Editing a nanobody against a UPF0102 protein from Cohaesibacter

The target is the Cohaesibacter UPF0102 protein SAMN06265368_3047, or possibly one domain of it: MPLHRPDKSKAQPSGKELKKRQTYKQGLKAERWAMWILRAKGYSIRAQRYKAQGGEIDLIAQKGKSLVFVEVKYRQSLEDALYSITPRNQARIVAASQHYLANHSCEAFETFRFDVMAFAPKKGLLPRYQHIENAFEAF

The starting binder is a nanobody (VHH): QLQLVESGGGLVQAGGSLRLSCTASGSFGLAGWFRQGPGKEREFVASIFVNSGITYYVDSVKGRFTISRDNAKNTLYLQMNSLKSEDTAVYYCAAFASEGGPMRRHWGKGTRVTVSS

Here is the predicted structure of the unmutated complex.
Amino acid sequence: MPLHRPDKSKAQPSGKELKKRQTYKQGLKAERWAMWILRAKGYSIRAQRYKAQGGEIDLIAQKGKSLVFVEVKYRQSLEDALYSITPRNQARIVAASQHYLANHSCEAFETFRFDVMAFAPKKGLLPRYQHIENAFEAF
Amino acid sequence: QLQLVESGGGLVQAGGSLRLSCTASGSFGLAGWFRQGPGKEREFVASIFVNSGITYYVDSVKGRFTISRDNAKNTLYLQMNSLKSEDTAVYYCAAFASEGGPMRRHWGKGTRVTVSS
Repeated sequence: MPLHRPDKSKAQPSGKELKKRQTYKQGLKAERWAMWILRAKGYSIRAQRYKAQGGEIDLIAQKGKSLVFVEVKYRQSLEDALYSITPRNQARIVAASQHYLANHSCEAFETFRFDVMAFAPKKGLLPRYQHIENAFEAF
Repeated sequence: QLQLVESGGGLVQAGGSLRLSCTASGSFGLAGWFRQGPGKEREFVASIFVNSGITYYVDSVKGRFTISRDNAKNTLYLQMNSLKSEDTAVYYCAAFASEGGPMRRHWGKGTRVTVSS
């Protein structure tokens, strides 16, 4: 008598899979917080998760003629979040930004910069965060 | 303040070639070429990140145009081959340079390219 085949569709996620899902969900929450903070500062959100040239930018925002490419990081401490930006990560952000700059009207903005918005778990009602303007350059 | 001076424009027959040059008065990071045809808005042509050399082209010029730079001379080039009548435009050099933080775009005055059939 052949035994029934185990149905992998019913298997519980492993501990590593649960951690990946939690990290992804925390990243989505941090991006939503970043968008609300940017809007409160007077920015409009032009794009989310913009992918091009093998790179990705978490948020693209604009205030007046200033265009901002924003990387959002969430870690257990603000220090860990800020130090998680690597040269490879920067290169991917820069590559995607080139595509964005090429495919939007040159009259829409006069300046651009790369910002980091770092988040860490709250100690009260709101998450701790830091907004670092001009966190790195495209040179 | 960054100054950009273009040269190399002119009249050329369809199928011909031209090389545009843009000399900058100082360092820049992302630079490129834009063009404005008769009755049209200014449009992107090509760009290059100076340090990495990563390039990007609008689809209509891929395989025909090549952007390059000479960092020692602060000079940007656009080699234009297999020119078509639709390439007729004023070509502008543009570059982003630091202004105490943000990167600000600077424009050259333009150089005219006319492609005759």

The site combines a helical stretch of the target, from Val94 to Glu107, with a strand carrying Thr111 and Phe112 and the tail ending in Phe139. Numbering is sequential along each chain, not by an antibody scheme. All structures and effects on binding described here are computed, not measured. Each candidate edits the running best, initially the starting nanobody. Edited residues are always the binder's, and the residues they touch are the target's.

The first candidate is Phe49→Val + Thr55→Ser + Met103→Thr. In the CDR2 region, Phe49 rests against Val94, Gln98 and Ala138, while Thr55 grazes Gln53 and Gln98. Met103, in CDR3, pairs its backbone with that of Phe112 and lies against Phe112 and Phe139. The predicted effect is strongly negative. No reliable pose emerges; shortening two hydrophobic side chains may leave gaps, but the edits cannot be judged separately.

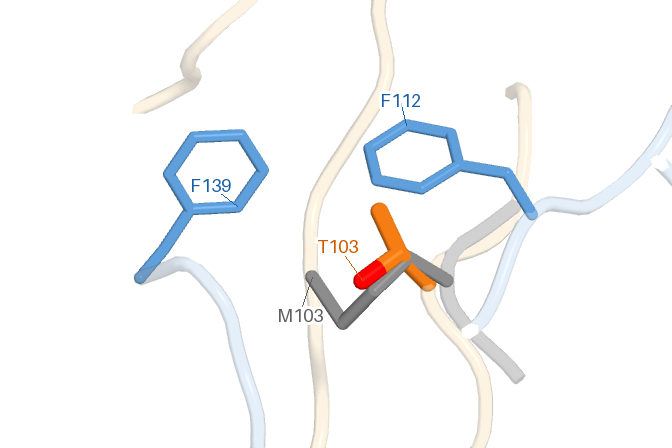
Met103→Thr beside target Phe112 and Phe139, with the old side chain gray, the new one orange and target residues blue. Each close-up shows one of several predicted models, with close polar atoms joined by dashes; a bond that most other predictions lack is treated as absent in the text.

Next comes Tyr56→Gln + Met103→Leu. Tyr56, just past CDR2, covers Gln53, Gln98, His99 and Ala102 and hydrogen-bonds to His99 and Asn103, while Met103 meets Phe112 and Phe139. This candidate ranks far worse than the start. Its placement is uncertain, and the loss of a broad ring against the helix is only one possible cause.

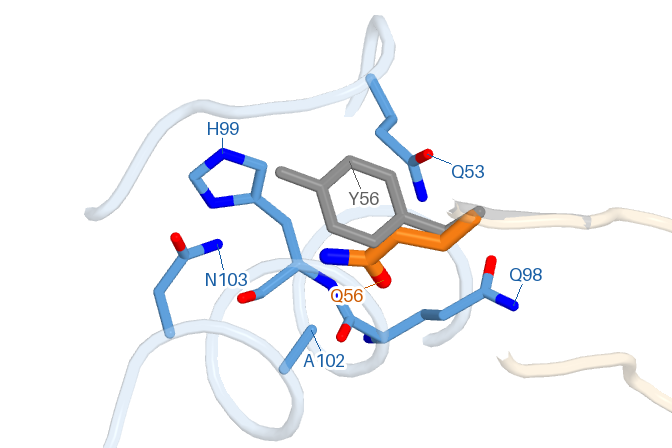
Tyr56→Gln, overlaid on the earlier pose, with target Gln53, Gln98, His99, Ala102 and Asn103.

Tyr56→Phe + Pro102→Thr + Met103→Tyr revisits both positions and includes a CDR3 proline that only brushes Thr111, Phe112, Arg113 and Asn134. The calculation favors it, and it becomes the running best. Thr102 sits against Thr111 and hydrogen-bonds to Asn134. Tyr103 keeps methionine's contacts, reaches Phe114 and Glu137, and bonds to the backbone of Ala138. Phe56 retains the packing without the hydrogen bonds, while binder Phe49 loses Ala138 and binder Ile54 loses its backbone bond to Gln98. A fuller CDR3 fit plausibly outweighs these losses, though no edit is isolated.

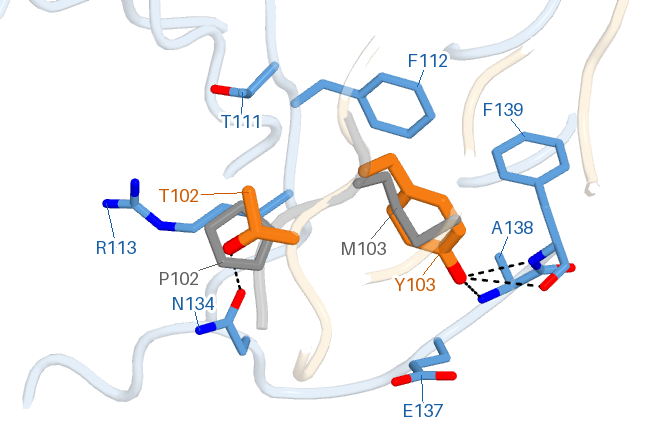
Met103→Tyr and Pro102→Thr among target Thr111, Phe112, Arg113, Asn134, Glu137, Ala138 and Phe139.

In Asn51→Ile + Thr102→Pro + Tyr103→Met, a CDR2 asparagine that skims Ala138 and Phe139 is replaced, and the two CDR3 residues on the strand and tail revert. The result is expected to be a much weaker binder. Ile51 gains packing against Phe139, but the bonds to Asn134 and Ala138 and the contact with Phe114 disappear. This suggests that the Thr102 and Tyr103 pair matters, although Ile51 could carry its own cost.

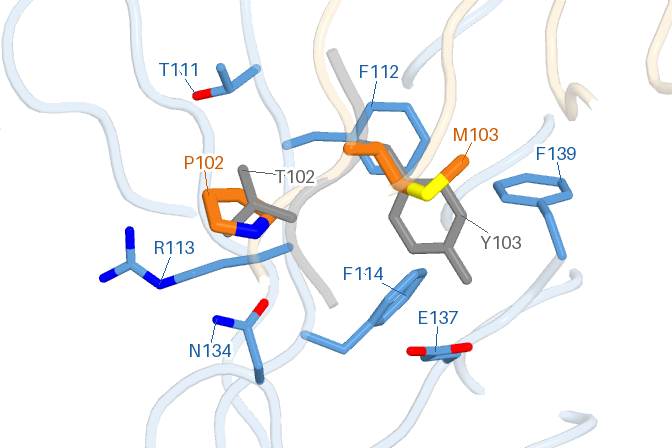
Tyr103→Met and Thr102→Pro with target Thr111 through Phe114, Asn134, Glu137 and Phe139.

Phe56→Tyr + Thr102→Leu alters the ring on the target's helix and the threonine touching Thr111 and Asn134. The predicted effect is about neutral, so the running best stands. Tyr56 adds a hydrogen bond to Asn103, while Leu102 keeps Thr111 but has no hydroxyl for Asn134. A gain and a loss may cancel, or both may be small.

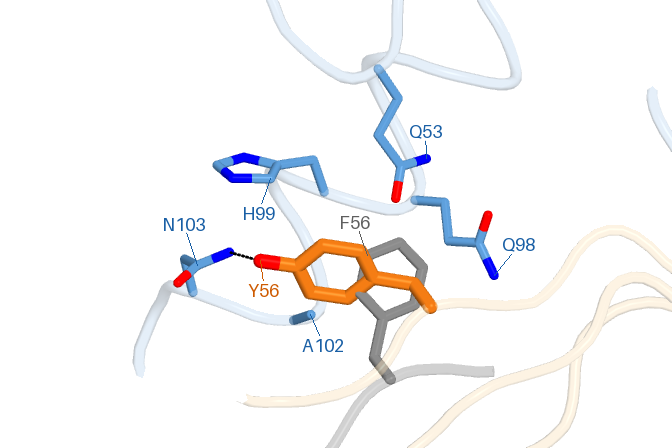
Phe56→Tyr with target Gln53, Gln98, His99, Ala102 and Asn103.

The single edit Tyr103→Arg replaces the ring lying among Phe112, Phe114, Glu137 and Phe139. It ranks worse. Arginine preserves the backbone pairing, forms a salt bridge with Glu137 and bonds to the backbones of Ala138 and Phe139, yet it misses Phe114, and binder Arg105 slips off Cys106. Added polar contacts apparently cannot replace an aromatic ring in this phenylalanine-rich patch.

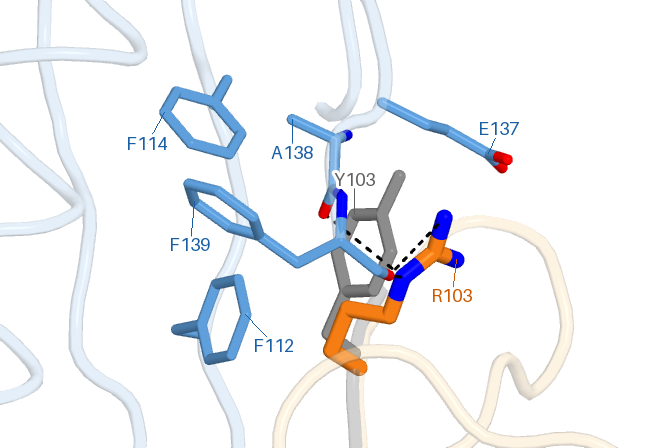
Tyr103→Arg with target Phe112, Phe114, Glu137, Ala138 and Phe139.

Tyr103→Ile exchanges the same ring, along with its bond to Ala138, for a branched aliphatic group. The calculation strongly disfavors it and finds no dependable pose. Hydrophobicity alone seems insufficient here, perhaps because isoleucine is short and carries its bulk close to the backbone.

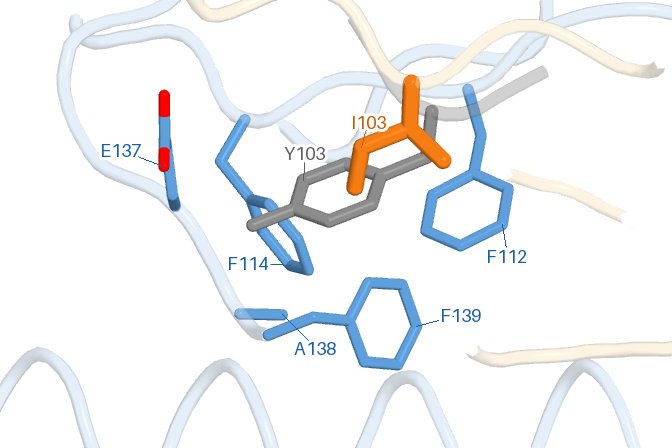
Tyr103→Ile with target Phe112, Phe114, Glu137, Ala138 and Phe139.

Gly101→Arg + Arg105→Val changes two other CDR3 positions. The backbone of Gly101 bonds to Glu137, while Arg105 touches Cys106 and pairs backbones with Glu110. The predicted effect is negative. Arg101 makes a salt bridge with Glu137 and further contacts from Asn134 to Phe136. Val105 holds on to Glu110 but leaves Cys106, and other binder residues gain some packing. The contacts do not readily explain the result; losing glycine's flexibility or the reach of Arg105 might.

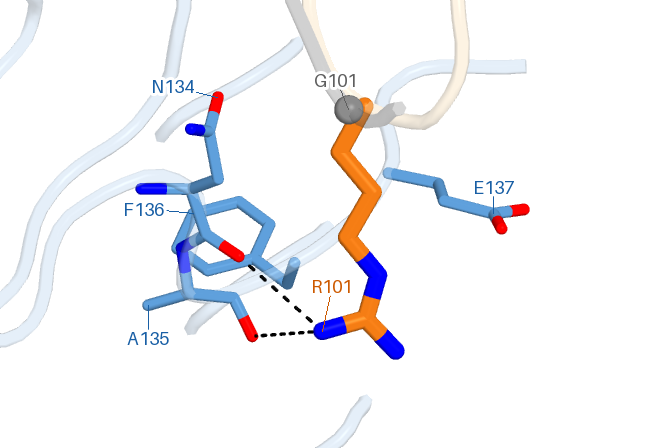
Gly101→Arg with target Asn134, Ala135, Phe136 and Glu137.

Phe56→Tyr + Ser98→Asn edits the helix-facing ring and a CDR3 serine that hydrogen-bonds to Glu137. This candidate is expected to be a stronger binder, and both edits are carried forward. Tyr56 now bonds to Gln53 and lies against His99 and Ala102, while Asn98 keeps the link to Glu137. The restored hydroxyl may help, or the longer amide may meet the glutamate more comfortably; their shares are unknown.

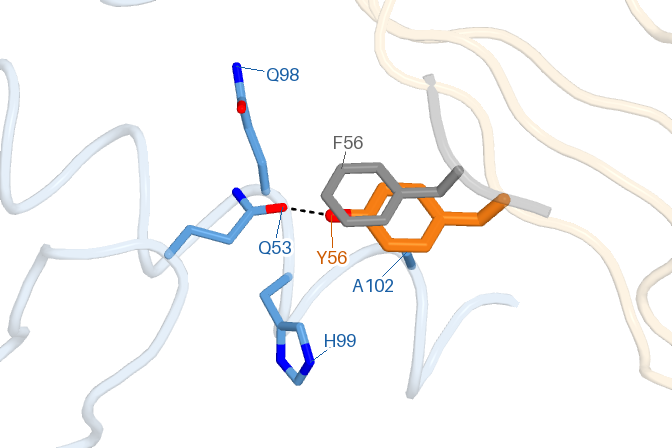
Phe56→Tyr with target Gln53, Gln98, His99 and Ala102.

Arg105→Tyr replaces a residue that, in the new running best, leans on Glu110 and pairs with its backbone. The ranking is far worse. The nanobody cannot be placed with confidence, so any reason is tentative, but a rigid, neutral ring may suit this acidic loop less than a flexible, positive side chain does.

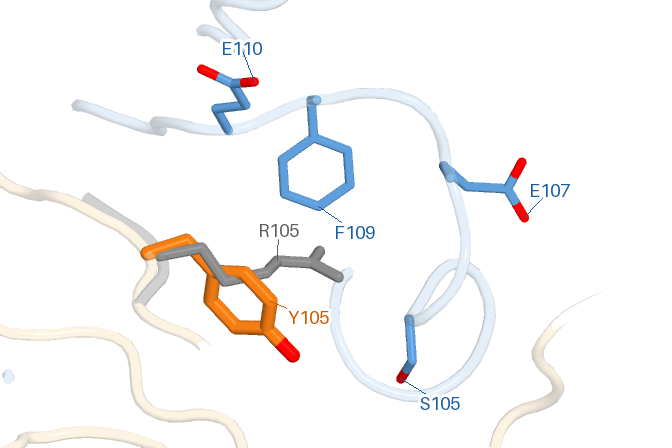
Arg105→Tyr, overlaid on the earlier pose, with target Ser105, Glu107, Phe109 and Glu110.

Thr102→Tyr + Arg105→Gln changes the partner of Thr111 and Asn134 together with the partner of Glu110. The predicted effect is large and negative. Tyr102 shifts onto Arg113 and Asn134 and bonds to Glu133, giving up Thr111 and the hydrogen bond to Asn134. Gln105 keeps Glu110 and adds contacts with Cys106, and binder Arg42 gains a salt bridge to Glu107. Excess bulk at 102 or lost charge at 105 could be responsible.

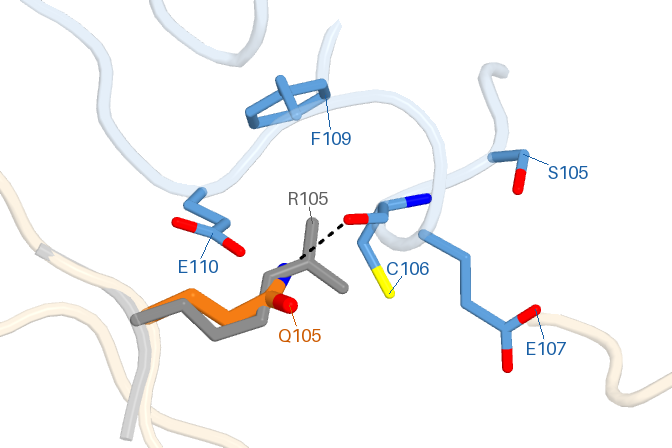
Arg105→Gln with target Ser105, Cys106, Glu107, Phe109 and Glu110.

With Asn51→Ala + Arg104→Lys, one old residue hardly reaches Phe139 and the other, in CDR3, rests on Thr111. The pair is disfavored by the calculation. Ala51 has no lasting contact, Lys104 still meets Thr111, and binder Arg42 and Arg105 gain polar links to Glu107 and Cys106, respectively. These contacts leave the decline unexplained.

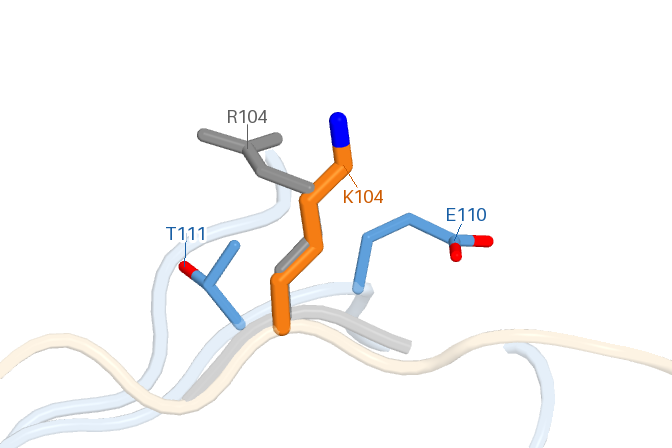
Arg104→Lys with target Glu110 and Thr111.

Phe49→Ile acts alone on the CDR2 ring that now touches Gln98 and Phe139. It ranks better and becomes the running best. Ile49 keeps both partners, and the gains appear elsewhere: binder Leu30 meets Phe112, binder Arg42 forms a salt bridge with Glu107, and binder Arg105 bonds to the backbone of Cys106. A more compact hydrophobic side chain may let the whole nanobody settle more closely.

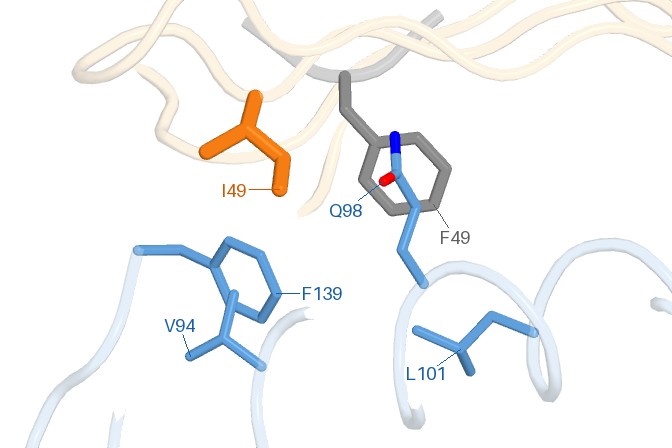
Phe49→Ile with target Val94, Gln98, Leu101 and Phe139.

Thr55→Ser + Arg104→Lys makes two conservative changes, at a glancing contact with Gln98 and at the contact with Thr111. A much weaker binder is predicted. Ser55 makes no steady contact and Lys104 keeps Thr111, but binder Leu30 loses Phe112 and binder Ile54 loses its backbone bond to Gln98. Threonine may help shape the neighboring backbone. Both candidates containing Lys104 rank worse, which casts suspicion on it without isolating it.

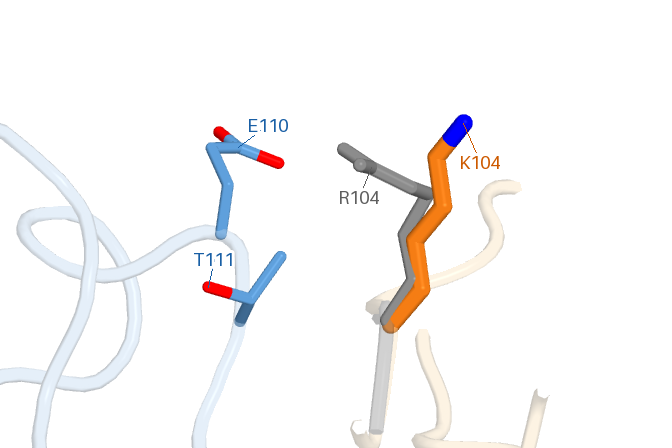
Arg104→Lys beside target Glu110 and Thr111.

Phe96→Ser + Thr102→Ser + Arg105→Glu spans CDR3. Phe96 lies against Phe109 and Phe112, Thr102 meets Thr111 and Asn134, and Arg105 bonds to the backbones of Cys106, Phe109 and Glu110. The calculation heavily disfavors this candidate, and no trustworthy pose results. Plausible causes include uncovering the target's aromatic rings and placing a negative charge near its Glu107 and Glu110.

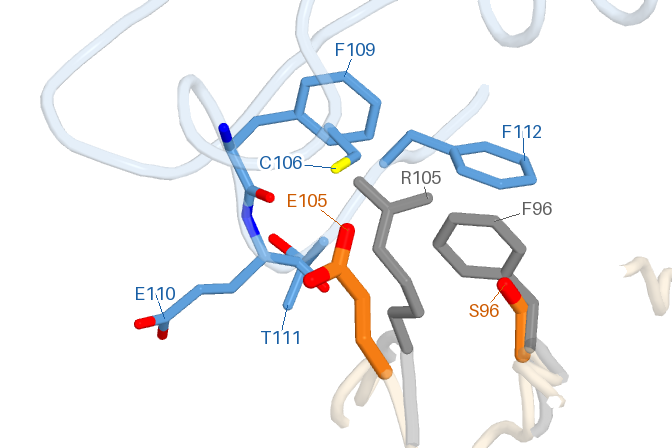
Arg105→Glu and Phe96→Ser, overlaid on the earlier pose, with target Cys106 and Phe109 through Phe112.

Arg105→Tyr is then applied to the current running best, where the arginine lies along Cys106 and Phe109 and bonds to their backbones. Again the predicted effect is strongly negative, with no settled pose. Tyrosine probably cannot reproduce the way arginine bends along this loop and donates hydrogen bonds to it.

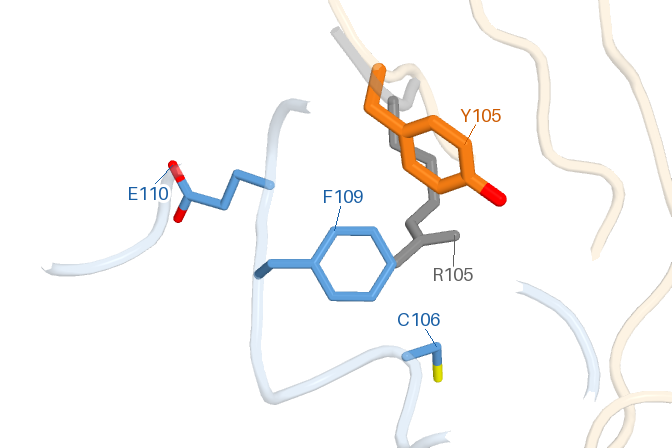
Arg105→Tyr, overlaid on the earlier pose, with target Cys106, Phe109 and Glu110.

The best design overall carries Phe49→Ile + Ser98→Asn + Pro102→Thr + Met103→Tyr, with Tyr56 back as it began. It ranks far better than the start, and its interface is predicted with confidence. Its sequence is: QLQLVESGGGLVQAGGSLRLSCTASGSFGLAGWFRQGPGKEREFVASIIVNSGITYYVDSVKGRFTISRDNAKNTLYLQMNSLKSEDTAVYYCAAFANEGGTYRRHWGKGTRVTVSS

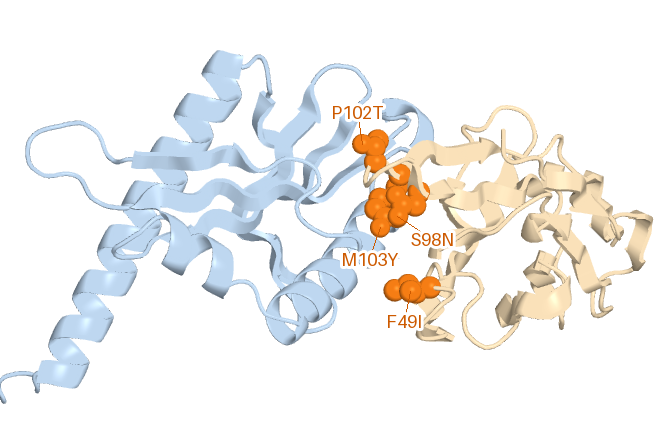
The final complex, with the target pale blue, the binder pale orange and side chains that differ from the start as orange spheres.

The predictions favor a binder whose CDR3 pairs its backbone with target Glu110 and Phe112 and covers the nearby aromatic rings. At binder position 103, tyrosine, which reaches target Phe112, Phe114 and Phe139, is preferred to arginine and strongly to isoleucine. Position 105 does best as arginine, following the target from Cys106 to Glu110. Around them, the favored design has Phe96 against target Phe109 and Phe112, and modest polar residues at 98 and 102 for target Glu137 and Asn134, though none of these three is tested alone.

On the helical side, the predictions favor a ring at binder position 56 over target His99 and Ala102, and isoleucine over phenylalanine at 49, between target Gln98 and Phe139. They argue against tyrosine at binder position 105 and, less directly, against an acid there, lysine at 104, a bulky ring at 102, or serine at 55 or 96. Extra contacts alone are a poor guide, since several candidates gain a salt bridge and still rank worse.